# Substitutions in an antibody Fv against a tail fiber assembly protein

The starting design is an antibody Fv modelled across the loops and a helix of a tail fiber assembly protein from the Pseudomonas fluorescens group.

Target: MNVYYYLEENSGWYSDEFHGPRFIEGKPNPDTLIPLAAVEVTAADYERLKSLPTEGDENGYPVVAPPRTPTLEELLVVARAERDRLLVYATLRINPLQYAADVDEASEEDLALLKLWKKYSVAVSKTETKPGWPEAPQWPIPPVAIE

Starting design: VH: DVQLQESGPSLVKPSQTLSLTCSVTGDSVSSGQWSWIRKFPGNRLEYMGYVGEGDKMFYNPSLKSRISITRDTSKNQYYLDLNSVTTEDTATYYCANDDLEYWGQGTLVTVSA VL: DIVLTQSPATLSVTPGNSVSLSCRASQSVQFFLHWYQQKSHESPRLLIKFAFVLESGIPSRFSGSGSGTDFTLSINSVETEDFGMYFCQQDYLFPYTFGGGTKLEIK

H: and L: mark the binder's heavy and light chains, each numbered sequentially, and target residues have no prefix. The light chain supplies most of the interface. L:F31 and CDR-L2 cover the helix around V78, while CDR-L3 meets loop residues P53, P67 and R68. The heavy chain reaches N10, S51 and E55. All structures, and all gains, losses and neutral effects, are computational estimates rather than measurements.

## Round 1: H:D55N

H:D55N neutralizes a CDR-H2 aspartate that has no consistent target contact. Against the starting design, it is predicted to give a better binder, and it is carried forward. The asparagine only grazes E9, so the gain may reflect reduced repulsion near that glutamate.

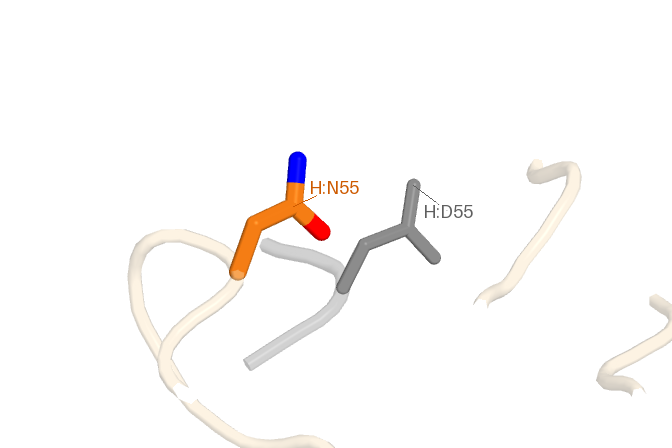
H:D55N, with the old side chain gray and the new orange; target residues, blue in close-ups, are too distant to appear. Dashes in these pictures mark polar contacts in a single prediction; the text goes by what most predictions agree on, which may be fewer bonds.

## Round 2: L:F32G, L:F50L, L:L93G

These substitutions shrink L:F32, which rests on R68 and P70; L:F50, on E74, V77 and V78; and L:L93, on P67. Predicted binding is sharply down, and the variant is dropped. It cannot be placed reliably, plausibly because so much nonpolar surface disappears at once.

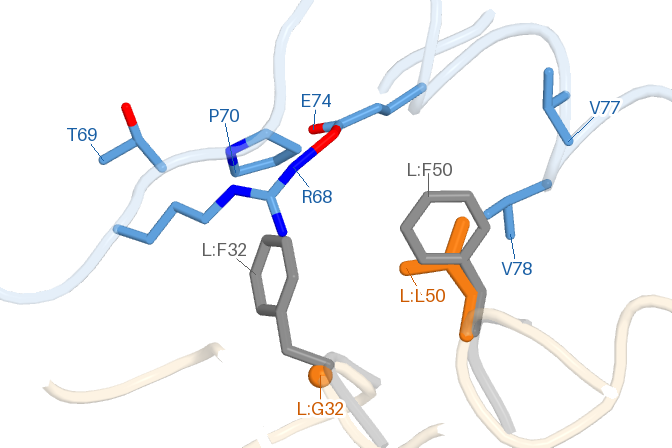
L:F50L and L:F32G, laid onto the earlier pose, with R68, P70, E74, V77 and V78.

## Round 3: L:F31Y, L:F52S

L:F31Y adds a hydroxyl to the ring contacting P70, L75 and V78, and L:F52S removes the ring covering V78, A81 and E82. Once both are introduced, the modelled interaction weakens greatly, and neither is kept. No dependable binding mode emerges. Either change could be unfavorable for bringing polarity to a largely nonpolar patch.

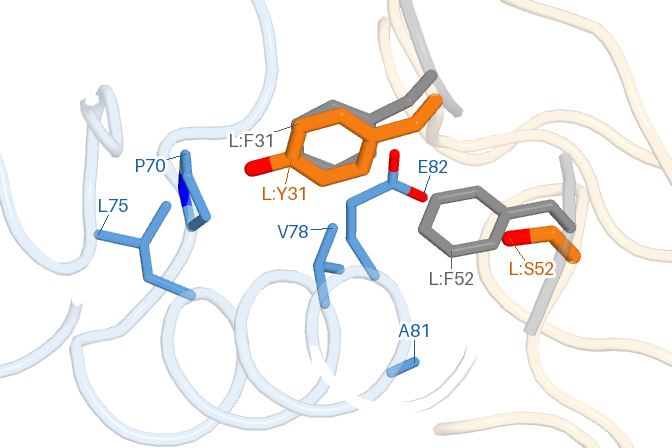
L:F31Y and L:F52S with P70, L75, V78, A81 and E82.

## Round 4: L:F50V

L:F50V alone replaces the CDR-L2 ring lying across E74, V77 and V78. Carrying it, the binder is severely impaired in predicted binding, so phenylalanine stays. The Fv's placement becomes uncertain, suggesting that a short, branched side chain cannot span this helical surface.

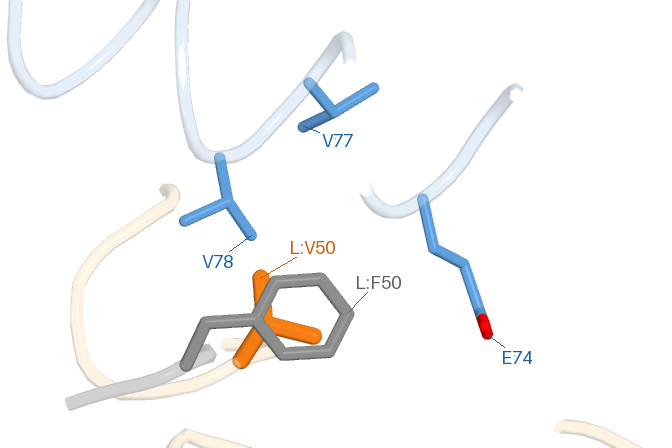
L:F50V with E74, V77 and V78.

## Round 5: H:N55S, L:F50Q, L:F52I

Serine replaces H:N55 near E9, while glutamine and isoleucine replace the helix-facing L:F50 and L:F52. Against the best design so far, the set is predicted to give a poorer binder and is discarded. L:I52 preserves the contacts with V78, A81 and E82, but L:Q50 retains only V78, H:S55 loses E9 and L:V53 loses A81. Thinner coverage of the helix probably contributes.

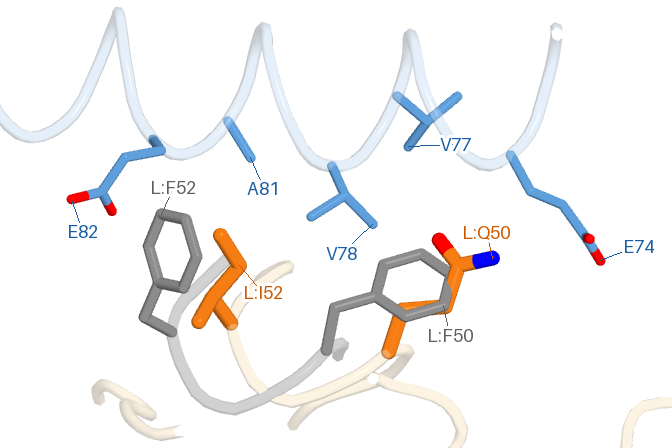
L:F52I and L:F50Q with E74, V77, V78, A81 and E82.

## Round 6: H:F58R

H:F58R puts a positive charge in place of a CDR-H2 ring that now only brushes S11 and T54. Predicted binding is essentially flat, and the substitution is not adopted. Arginine just reaches A65, so neither side chain seems to contribute much.

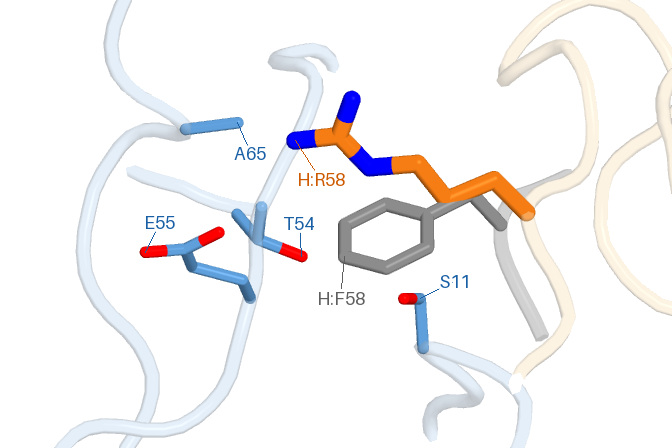
H:F58R with S11, T54, E55 and A65.

## Round 7: L:F32Y, L:Y92R, L:F94I

The substitutions affect L:F32 on R68 and P70, L:Y92 on P67, and L:F94 on P53. Once they are introduced, the modelled interaction persists about unaltered, and none is kept. Those contacts survive, as does the backbone hydrogen bond from L:92 to R68. L:Y32 adds a hydrogen bond to E74, H:Y59 bonds to N10, and H:S65 engages W13 and Y14. The contacts do not explain the lack of a gain.

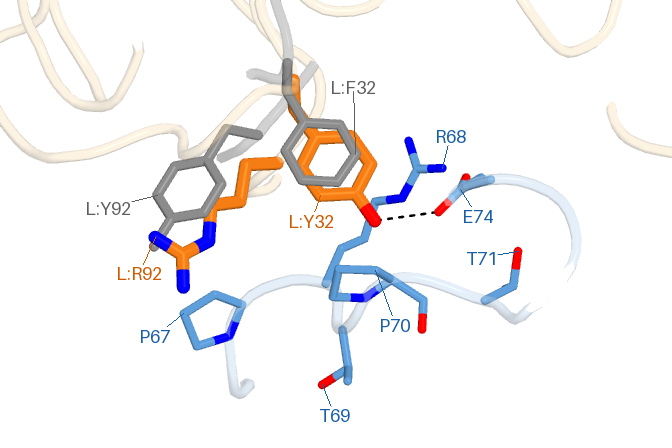
L:F32Y and L:Y92R with P67, R68, P70 and E74.

## Round 8: H:N55G, L:F52Y

H:N55G removes the amide near E9, and L:F52Y adds a hydroxyl to the ring on V78, A81 and E82. Carrying both, the binder is impaired in computed binding, and the pair is set aside. Glycine still grazes E9, but tyrosine holds only V78. The hydroxyl may fit the helix poorly, or glycine may loosen CDR-H2.

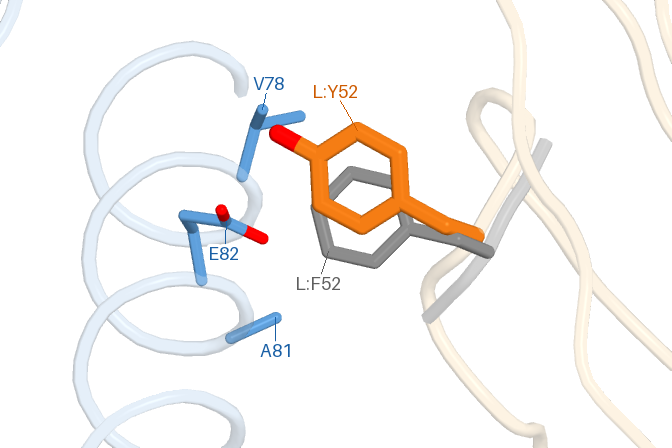
L:F52Y with V78, A81 and E82.

## Round 9: L:F32W, L:F50L, L:F94I

Tryptophan enlarges L:F32 beside R68 and P70, while leucine replaces L:F50 on the helix and isoleucine replaces L:F94 on P53. Against the best design so far, these substitutions are predicted to give a far poorer binder and are dropped. The complex has no well-defined arrangement. Rounds 4 and 7 cast more suspicion on L:F50L than on L:F94I, though tryptophan may also crowd its site.

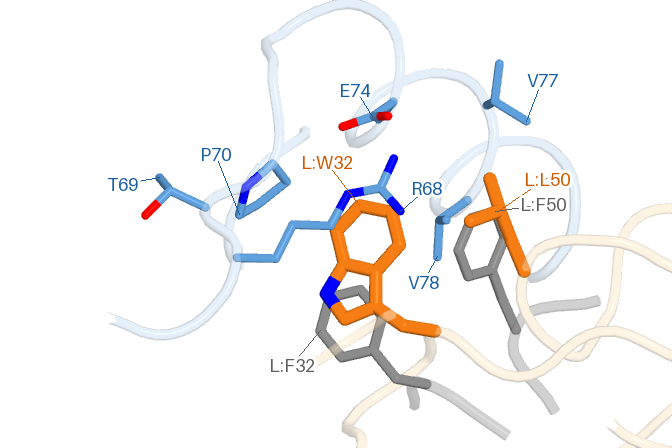
L:F32W and L:F50L with R68, P70, E74, V77 and V78.

## Round 10: L:F32W, L:F50P

L:F32W again enlarges the ring on R68 and P70, and L:F50P removes the one on E74, V77 and V78. Predicted binding is steeply down, and neither is retained. The binding mode is again unresolved. Proline could distort CDR-L2 as well as shed contact area, but its effect is inseparable from the tryptophan's.

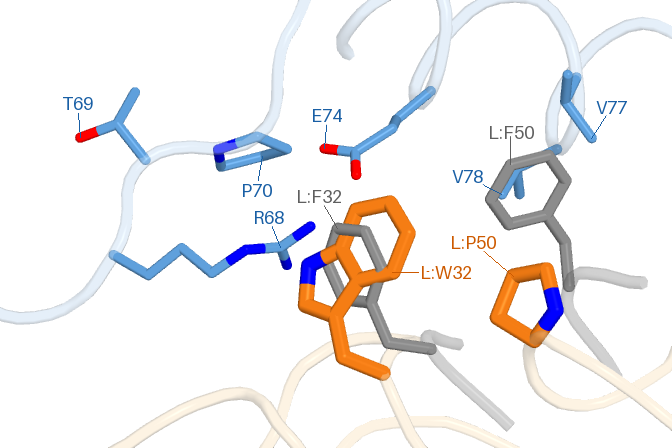
L:F32W and L:F50P with R68, P70, E74, V77 and V78.

## Round 11: H:M57Q, H:F58M

Glutamine replaces H:M57, which lies against E9 and N10, and methionine replaces H:F58 near S11 and T54. Once both are introduced, the modelled interaction strengthens, and they are carried forward. H:Q57 keeps the N10 contact and an existing backbone hydrogen bond to E9. H:M58 skims S11, T54 and A65, while H:Y59 loses N10. An amide may suit this polar loop, although either substitution could be responsible.

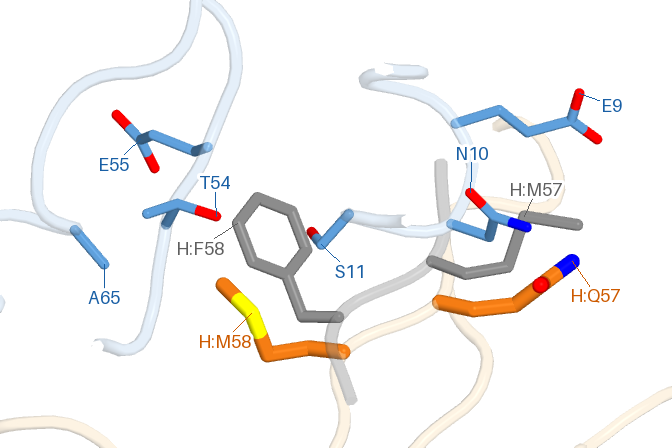
H:M57Q and H:F58M with E9, N10, S11, T54 and A65.

## Round 12: H:G54K

H:G54K adds a charged side chain at a CDR-H2 position with no lasting target contact. Carrying it, the binder is about unchanged in predicted binding, so glycine stays. Lysine finds no partner either and probably faces solvent.

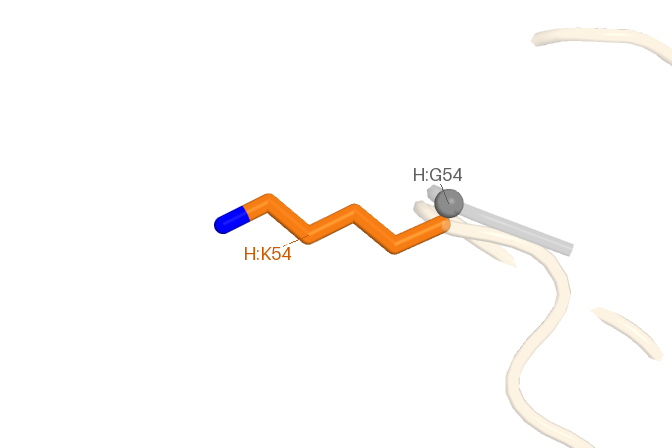
H:G54K, with no target residue near enough to draw.

## Round 13: L:Y92R, L:F94P

Arginine replaces L:Y92 on P67, and proline replaces L:F94 on P53. Against the best design so far, the pair is predicted to give a much poorer binder and is discarded. L:R92 keeps the backbone bond to R68 but loses P67, while L:P94 and L:P95 meet P53. H:Q57 trades its bond to E9 for one to N10. Since round 7 tolerates L:Y92R, the likelier cause is proline reshaping CDR-L3.

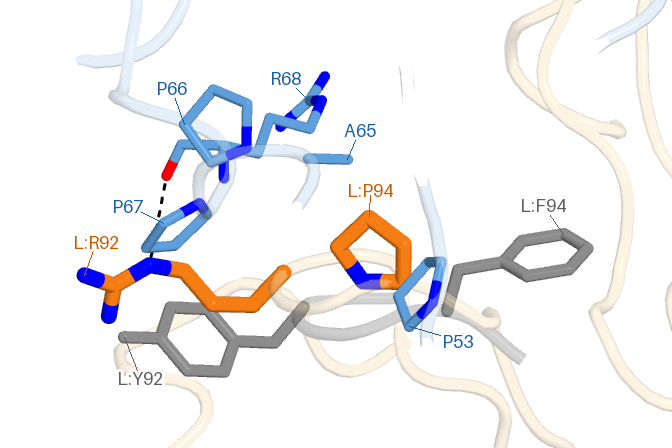
L:Y92R and L:F94P with P53, P67 and R68.

## Round 14: L:F31L, L:F94W

L:F31L shrinks the side chain on P70 and V78, and L:F94W enlarges the one on P53. Predicted binding is far down, and neither is kept. Leucine only brushes V78, and tryptophan scarcely reaches P53. H:P61 loses P53 and L:Y92 loses P67, although L:D91 gains a backbone hydrogen bond to R68. Both sites may depend on a close fit in shape.

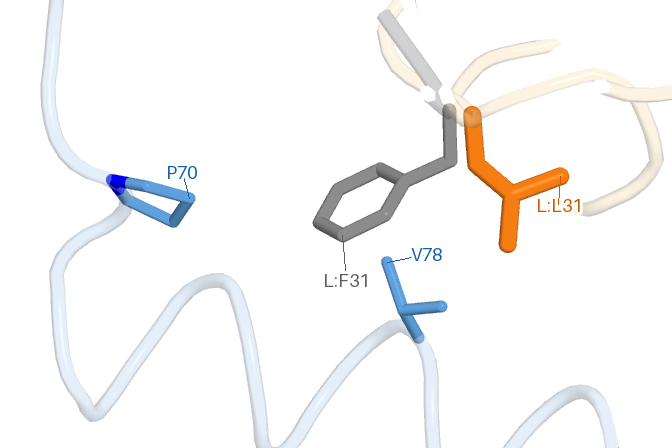
L:F31L with P70 and V78.

## Round 15: L:K49R, L:F50I, L:D91N

These substitutions alter framework residue L:K49, which grazes V77; L:F50, on the helix; and L:D91, which forms a salt bridge with R68. Once they are introduced, the modelled interaction weakens, and the set is dropped. L:R49 disengages, L:I50 holds only V77, and L:N91 reduces the salt bridge to a hydrogen bond. L:F52 also loses E82, and L:V53 loses A81. These losses apparently outweigh new heavy-chain hydrogen bonds to S11 and K50.

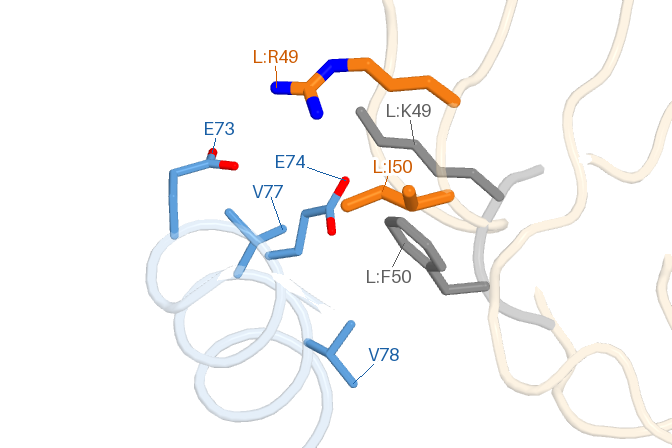
L:F50I and L:K49R with E73, E74, V77 and V78.

## Round 16: H:Q33K, H:D98E, L:F52I

H:Q33K in CDR-H1 and H:D98E in CDR-H3 change residues with no regular target partner, while L:F52I replaces the ring on V78, A81 and E82. Carrying all three, the binder is improved in predicted binding, and they are kept. Isoleucine preserves those contacts, and both heavy-chain residues remain unengaged. L:F31 gains E74 and L:V53 gains V78, while L:F50 loses V77. The light chain may settle better on the helix, but indirect heavy-chain effects are also possible.

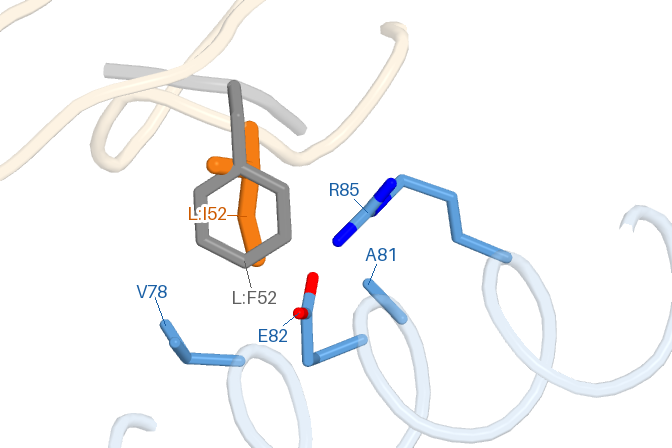
L:F52I with V78, A81, E82 and R85.

## The resulting design

The best design overall combines H:Q33K, H:D55N, H:M57Q, H:F58M, H:D98E and L:F52I, and is predicted to bind far better than the start. Its interface is modelled with confidence and includes a hydrogen bond from H:N55 to E9.

Final design: VH: DVQLQESGPSLVKPSQTLSLTCSVTGDSVSSGKWSWIRKFPGNRLEYMGYVGEGNKQMYNPSLKSRISITRDTSKNQYYLDLNSVTTEDTATYYCANEDLEYWGQGTLVTVSA VL: DIVLTQSPATLSVTPGNSVSLSCRASQSVQFFLHWYQQKSHESPRLLIKFAIVLESGIPSRFSGSGSGTDFTLSINSVETEDFGMYFCQQDYLFPYTFGGGTKLEIK

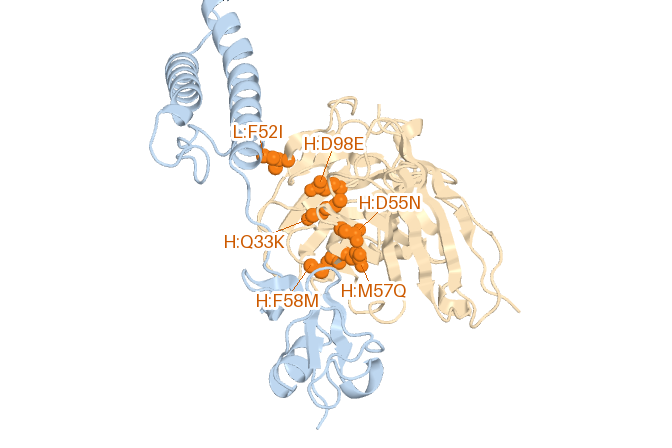
The final complex, with the target pale blue, the binder pale orange and side chains that differ from the start as orange spheres.

## What the target wants from a binder

The predictions favor nonpolar coverage of the helix around V78, with phenylalanine at L:31 and L:50 and isoleucine or phenylalanine at L:52. The evidence is firmest at L:50, where every variant lacking the ring fares worse, including a single substitution.

Along the loops, they favor L:D91 paired with R68, a backbone hydrogen bond from L:92 to that arginine, and phenylalanine or tyrosine at L:32. Nonpolar side chains cover the prolines, with L:L93 on P67 and phenylalanine or isoleucine at L:94 on P53. Near E9 and N10, neutral amides at H:55 and H:57 appear suitable, whereas positive charge at H:54 or H:58 brings no clear gain.

The predictions disfavor aspartate at H:55 and, above all, loss of L:F50. Glycine or tryptophan at L:32, hydroxyl-bearing residues at L:52, and proline or tryptophan at L:94 also look best avoided, although each is tested only alongside other substitutions.